The target is lipoate--protein ligase from Pyrodictium.

Target sequence: MPHLVSSLHSVYKVIRIPGGKTLEITMTVDEECKIVYISISGDFFVYPPEALEMLERELQGCSNTDCITNMVSRTHKSAKALGFTWKQLAETITKLYRTACSSTDT

Starting minibinder: DEELMRKAREAAKEYLKENGKEIELMQGYDVIYNGKLRILLIAITEDGKEHALIIEDGKAVPIKDFDVEELLNQ

Modelled complex:
């Protein structure tokens, strides 16, 4: 039987999107359900090109789903995406966050 | 360590792909297994099946008789 050592929990999800494209999200949360790392990649375009990197940075430190949806909403106001919608991205990150925290908090 | 976890995920993906499986979700944990620090990956494949994998020497090794609830409640 394995025994947990660390309070950090990593999750990874692949989402199939129309046109044979994918969206990949990696997320690590701490024991207090704070995002300490997130990476968003896949087969899409984002303009301006730095917007997604800035979103990743802003999502670090979020400790609830409202923080996540607020950061994605702010990015949507100043950026455009081809290959996913900002609503889909927010829903995907939020669902993955809940998965990560559910496993940590049981 | 994000780099170690990324390499672990790559090893798990390779193992599952060789068995004809595509990953939908993975959860990664640092564990003590057989007296050693290891990475445990719980993978859900697109067919809805769950796979528990220990990373040993850069390769994914399946674990039998594993209970995720028991892990999380210890």
């Amino acid at each position: 039987m394995p025994h947990l050592v660390s309070s950090l929990h990593s999750v990874y999800k692949v989402i199939r999107i129309p046109g044979g494209k994918t969206l990949e999200i990696t997320m690590t949360v701490d024991e207090e359900c704070k995002i300490v790392y997130i990476s968003i990649s896949g087969d899409f375009f984002v303009y301006p090109p730095e917007a997604l990197e800035m979103l990743e940075r802003e999502l670090q430190g979020c400790s609830n789903t409202d923080c996540i949806t607020n950061m994605v909403s702010r990015t949507h106001k100043s950026a455009k995406a081809l290959g996913f919608t900002w609503k889909q991205l927010a829903e995907t990150i939020t669902k993955l966050y809940r998965t990560a925290c559910s496993s940590t908090d049981t | 360590d994000e780099e170690l976890m990324r390499k672990a995920r790559e090893a798990a993906k390779e193992y599952l792909k060789e068995n004809g499986k595509e990953i939908e979700l993975m959860q990664g944990y640092d564990v003590i297994y057989n007296g050693k620090l290891r990475i445990l990956l719980i993978a859900i494949t697109e067919d809805g099946k769950e796979h528990a994998l220990i990373i040993e020497d850069g390769k994914a090794v399946p674990i039998k008789d594993f209970d995720v609830e028991e892990l999380l409640n210890q």

All structures and binding effects here are computed predictions, not laboratory measurements.

Q: What does p.Gln74Glu do at the binder's tail?

A: Computed binding stays about the same. Like glutamine, the similarly shaped glutamate hydrogen-bonds to target His3, and it also packs against it. Elsewhere, binder Arg9 gains a hydrogen bond to target Thr26, while binder Asp30 loses touch with target Ser6. The starting design stays in place.

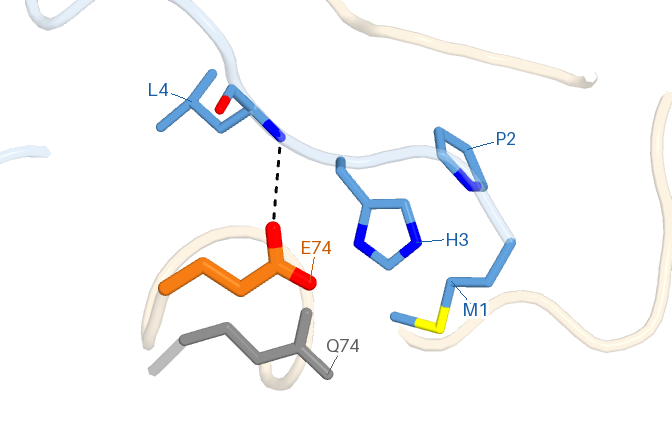
The p.Gln74Glu swap beside target Met1 to Leu4, with the old side chain gray, the new one orange and target residues blue. These views use one predicted model apiece and draw its polar contacts as dashes; the text counts only contacts that most of the models share.

Q: How does p.Leu25Lys fare in the binder's first strand?

A: Computed binding goes down sharply. Leu25 only grazes target Tyr12, Lys13, Leu96 and Thr99, and the variant has no reliable bound arrangement. A positive charge may be unwelcome in this partly nonpolar spot beside the target's own lysine. The swap is dropped.

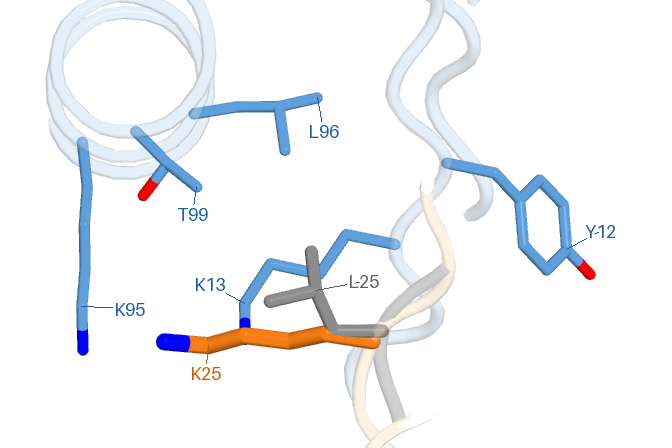
The p.Leu25Lys swap, overlaid on the earlier pose near target Tyr12, Lys13, Leu96 and Thr99.

Q: What about p.Arg9Lys in the first helix?

A: The predicted effect is strongly negative, so arginine stays. Binder Arg9 hydrogen-bonds to target Ser10 and lies against target Tyr12, whereas the lysine variant cannot be placed with confidence. Lysine keeps the charge but lacks arginine's reach and flat tip, which suggests that positive charge alone is not enough.

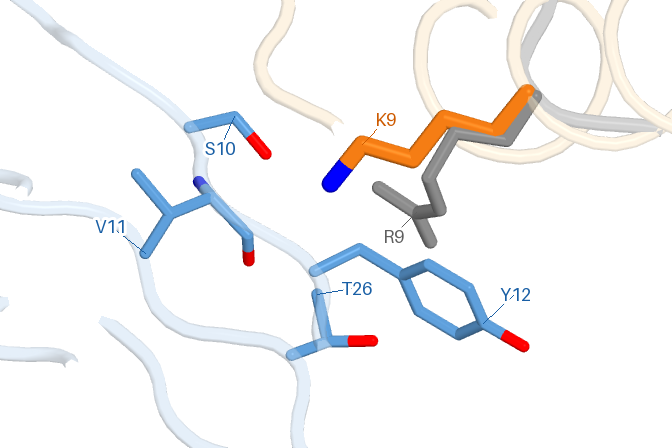
The p.Arg9Lys swap, overlaid on the earlier pose near target Ser10, Val11, Tyr12 and Thr26.

Q: What happens with p.Asp30Asn in the first strand?

A: Computed binding holds steady. Asparagine keeps the backbone hydrogen bond to target Val5, though contact with target Ser6 goes. A bond between backbones does not directly involve the side chain, which may explain the tolerance. Asp30 is retained.

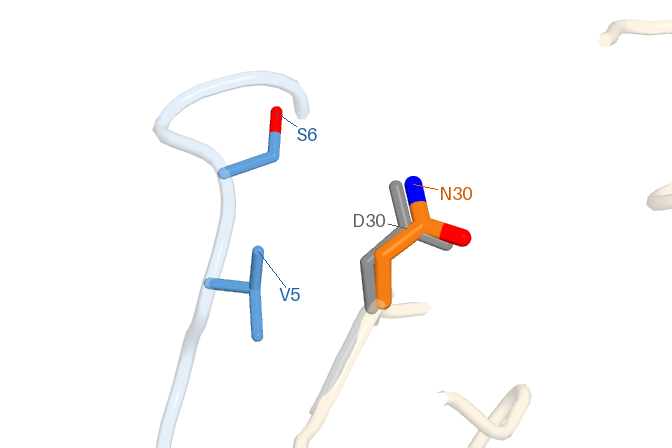
The p.Asp30Asn swap beside target Val5 and Ser6.

Q: What comes of p.Arg9Gly/p.Glu24Leu?

A: Computed binding goes far down, and both swaps are discarded. Glycine removes the side chain that meets target Ser10 and Tyr12. In the first strand, binder Glu24 pairs its backbone with target Val14 and forms a salt bridge with target Lys13, which uncharged leucine cannot do. Either swap could be responsible, and the new contacts are uncertain.

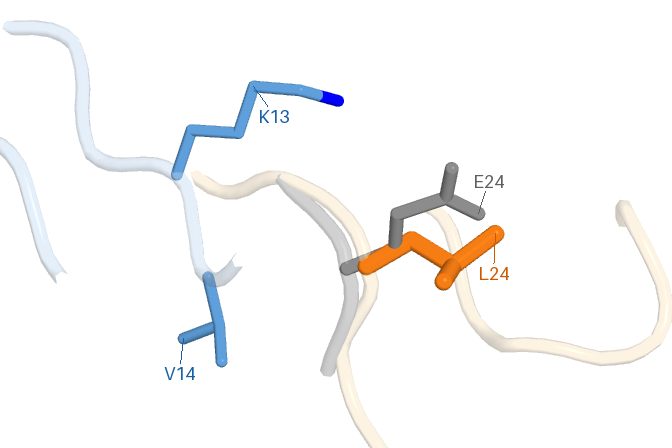
The p.Glu24Leu swap, overlaid on the earlier pose near target Lys13 and Val14.

Q: How does the charge reversal p.Arg9Glu play out?

A: It has a large negative predicted effect and is set aside. No dependable complex emerges. Glutamate is shorter than arginine, so it may miss target Ser10 while offering little surface to the ring of target Tyr12.

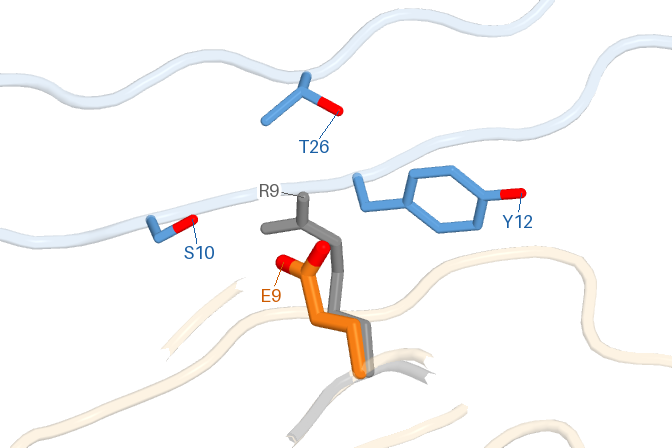
The p.Arg9Glu swap, overlaid on the earlier pose near target Ser10, Tyr12 and Thr26.

Q: What follows from p.Met26His/p.Leu72Ala?

A: Computed binding goes down steeply. Binder Met26, in the first strand, meets target Tyr12 through both backbone bonding and packing, while Leu72, in the binder's second helix, rests against target Ser103. More polar histidine and smaller alanine could each weaken the packing, but the variant's position is too uncertain to tell. Neither is kept.

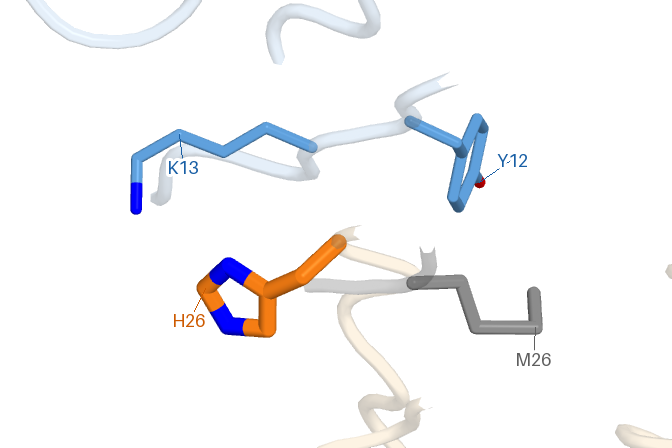
The p.Met26His swap, overlaid on the earlier pose near target Tyr12 and Lys13.

Q: And p.Glu24Tyr/p.Met26Val, both in the first strand?

A: The predicted effect is heavily negative, and the pair is dropped. Tyrosine gives up the charge that pairs with target Lys13, and valine may be too short to cover target Tyr12. Both explanations are inferences from the old contacts, since the new ones are unresolved.

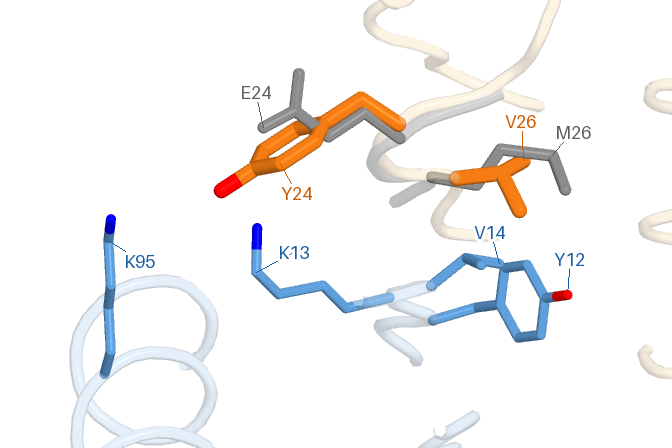
The p.Glu24Tyr/p.Met26Val swaps, overlaid on the earlier pose near target Tyr12, Lys13, Val14 and Lys95.

Q: Where does p.Glu22Phe/p.Asp30Ser lead?

A: Computed binding goes down. Phenylalanine cannot reproduce the salt bridge from Glu22, in a binder loop, to target Arg16. Serine could in principle keep Asp30's backbone bond to target Val5, but there is no trustworthy arrangement to check. The pair is left behind.

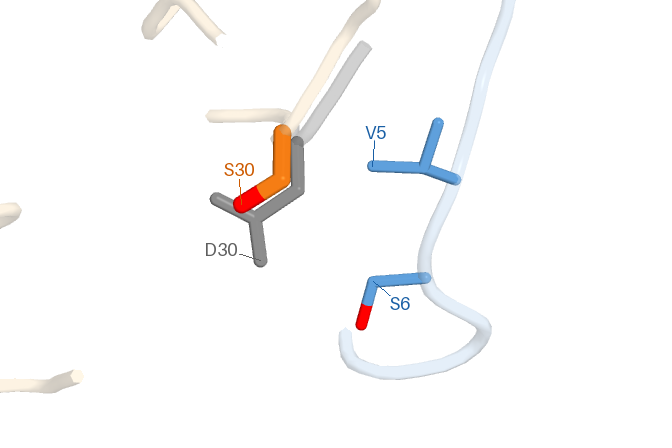
The p.Asp30Ser swap beside target Val5 and Ser6.

Q: What is the effect of p.Glu24Tyr/p.Val31Ile?

A: Computed binding goes down a long way, with no clear placement for the binder. Tyrosine again rules out the salt bridge to target Lys13. Farther along the strand, binder Val31 nestles against target Pro2, His3 and Leu4, where the larger isoleucine might crowd. The effects cannot be separated, and the starting sequence remains the best design so far.

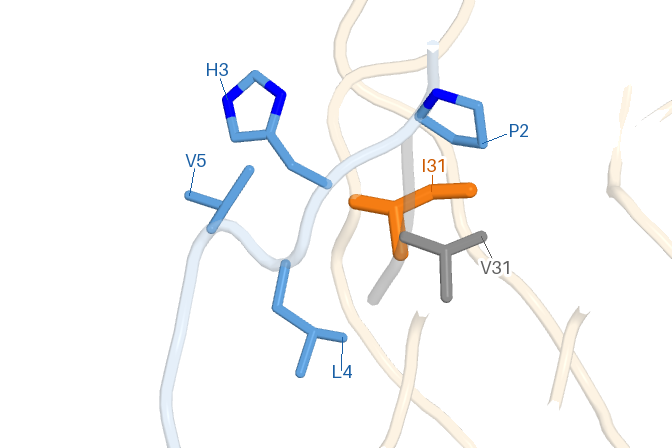
The p.Val31Ile swap beside target Pro2, His3, Leu4 and Val5.

Q: How does p.Met26Ile/p.Ile32Glu fare?

A: The predicted effect is positive, making this the best design so far. Binder Ile26 preserves both the backbone bond and the packing with target Tyr12. Glu32, in the same strand, keeps the backbone bond to target His3 but loses the packing against target Val5. The salt bridge from binder Glu22 to target Arg16 also disappears.

These contacts do not explain the gain. Isoleucine's preference for strands might help at position 26, but neither swap is tested alone.

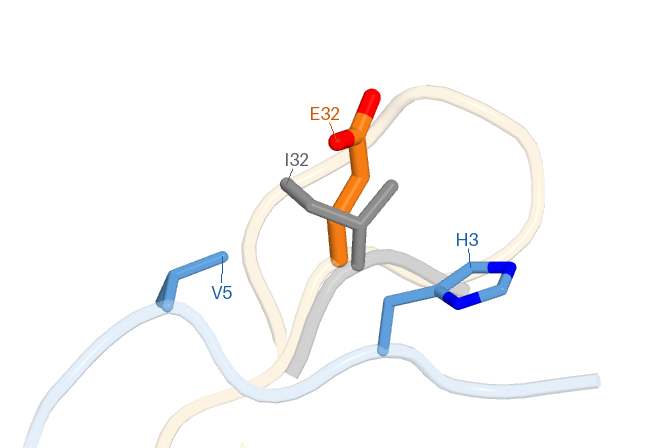
The p.Ile32Glu swap beside target His3 and Val5.

Q: What does p.Gly28Ala/p.Leu37Val do to this design?

A: Computed binding goes down markedly, so neither swap carries forward. Binder Gly28 pairs its backbone with target Ser10, and Leu37 reaches from the binder's second strand to target Val5. Alanine adds bulk to the paired strand and valine shortens that reach, but without a credible complex the cause stays open.

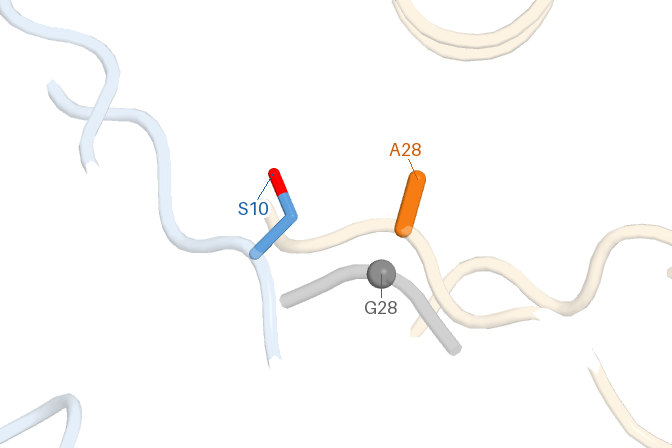
The p.Gly28Ala swap, overlaid on the earlier pose near target Ser10.

Q: What happens with p.Arg9Met?

A: Computed binding goes up sharply, giving a new best design so far. By this stage Arg9 only packs against target Tyr12, whereas methionine lies across target Ser10, Val11 and Tyr12. Binder Met5, Arg6 and Ile23 also gain packing against target Leu8, Tyr37 and Tyr12, respectively. Hydrogen bonds are lost from binder Glu2, Lys13 and Tyr29 to target Thr28, Tyr12 and His9, in that order.

A flexible, uncharged chain probably lets the helix settle against the target's strand. That would fit the poor showing of lysine and glutamate, whose charges are costly to bury.

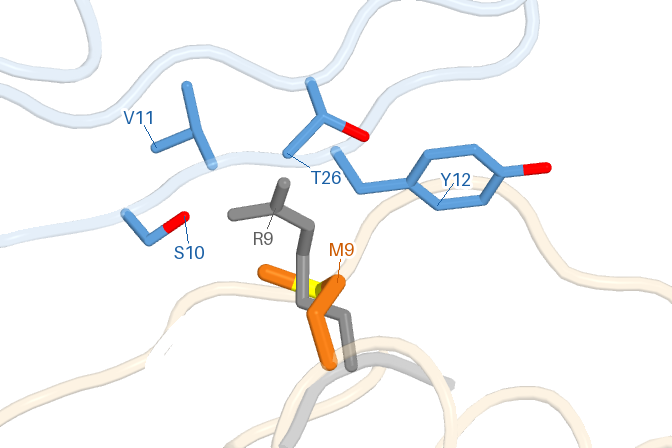
The p.Arg9Met swap near target Ser10, Val11, Tyr12 and Thr26, with the old binder overlaid on the new pose.

Q: What about p.Glu24Val/p.Gly28Tyr?

A: The predicted effect is severely negative, and both are discarded. Here binder Glu24 and Gly28 make backbone bonds to target Val14 and Ser10, respectively. A bulky ring in place of glycine could pry the strands apart, although valine may contribute too, and the variant's contacts cannot be read reliably.

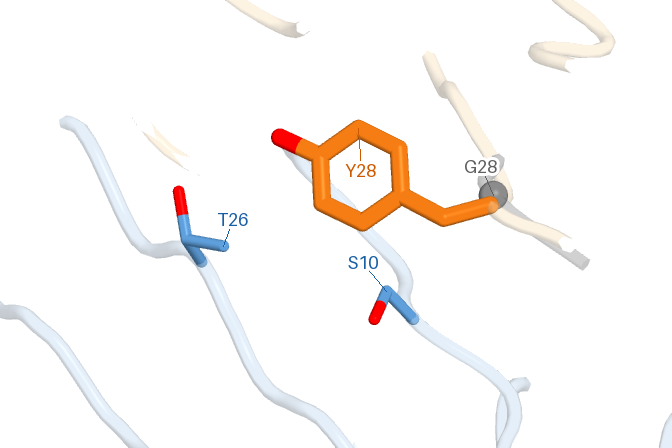
The p.Gly28Tyr swap beside target Ser10 and Thr26.

Q: What comes of p.Arg6Trp/p.Ile26Thr?

A: Computed binding goes far down. In the binder's first helix, Arg6 leans on target Tyr37, while tryptophan finds no lasting partner. Thr26 keeps the backbone bond to target Tyr12 but stops packing against it. Binder Lys13 and Ile23 also let go of that tyrosine, and binder Met5 leaves target Leu8.

New contacts from binder Glu24, Leu25 and Leu37 to target Lys13, Thr99 and Val5 do not compensate. Uncovering the tyrosine is a plausible cause, and the pair is dropped.

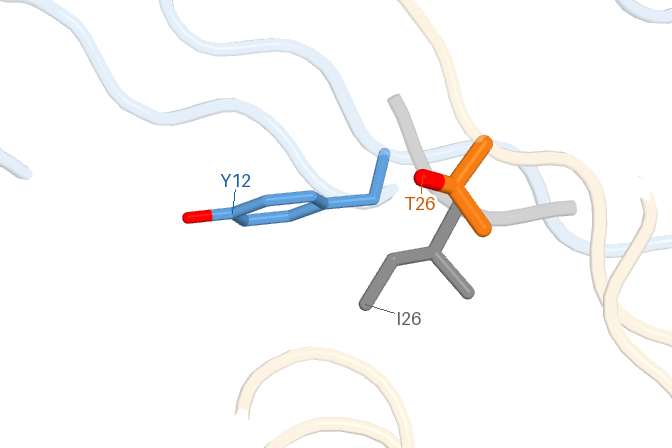
The p.Ile26Thr swap beside target Tyr12.

Q: How does p.Glu2Val/p.Leu71Phe play out, with one swap in each helix?

A: The predicted effect is positive, and this becomes the best design so far. Binder Glu2 touches target Tyr37, while Val2 finds a nonpolar partner in target Val36. Binder Phe71 keeps leucine's contacts with target Pro2 and Leu4 and trades target His3 for Met1. Both swaps seem to improve the hydrophobic match, though their shares are unknown.

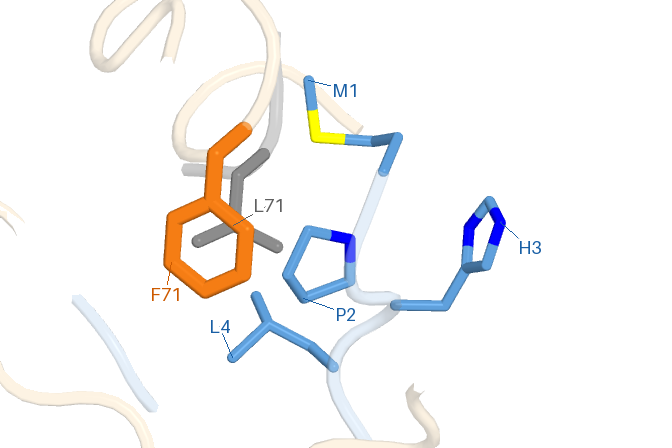
The p.Leu71Phe swap beside target Met1, Pro2, His3 and Leu4.

Q: Where does p.Gly28Ala/p.Asp30Ser lead?

A: Computed binding is essentially unchanged, and the swaps are not adopted. Binder Ala28 and Ser30 keep the backbone bonds to target Ser10 and Val5. Serine loses the contacts that Asp30 by now makes with target Ser7 and Leu8, at no evident net cost.

This tolerance casts suspicion on these swaps' earlier partners, p.Leu37Val and p.Glu22Phe, although the surrounding design has changed since those trials.

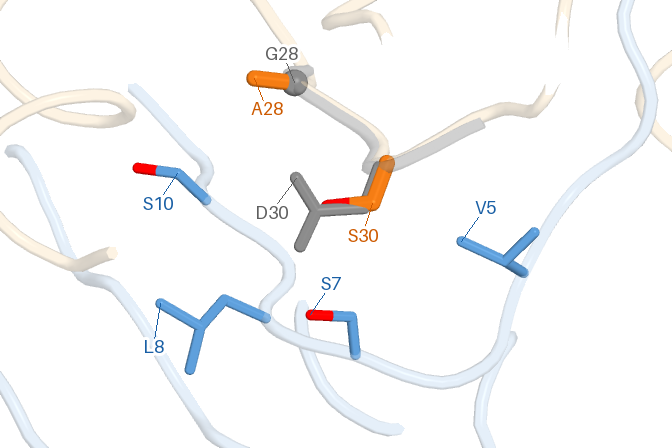
The p.Gly28Ala/p.Asp30Ser swaps beside target Val5, Ser7, Leu8 and Ser10.

The best design overall carries p.Glu2Val/p.Arg9Met/p.Met26Ile/p.Ile32Glu/p.Leu71Phe, with a confidently predicted interface and computed binding far above the start.

Final sequence: DVELMRKAMEAAKEYLKENGKEIELIQGYDVEYNGKLRILLIAITEDGKEHALIIEDGKAVPIKDFDVEEFLNQ

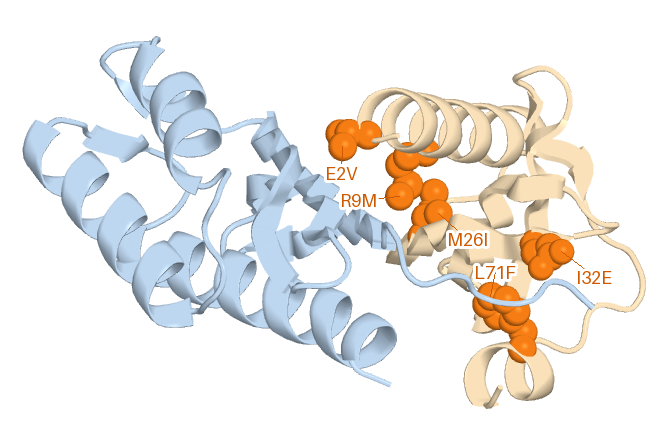
The final complex, with the target pale blue, the binder pale orange and side chains that differ from the start as orange spheres.

For this target, the predictions favor a binder strand whose positions 24, 26, 28, 30 and 32 pair by backbone with target Val14, Tyr12, Ser10, Val5 and His3. Binder position 28 appears to suit a small residue, while 30 accepts several small polar ones. Around target Tyr12, they favor substantial nonpolar side chains, most clearly methionine at binder position 9, accompanied by isoleucine at 26. Binder Val2 and Phe71, favored as a pair, extend the packing to target Val36 and the target's N-terminus.

The predictions argue against lysine or glutamate at binder position 9 and lysine at 25. Less firmly, because the evidence comes from paired swaps, they favor keeping binder Arg6, Glu24 and Leu37 and avoiding histidine, valine or threonine at 26 and a large ring at 28.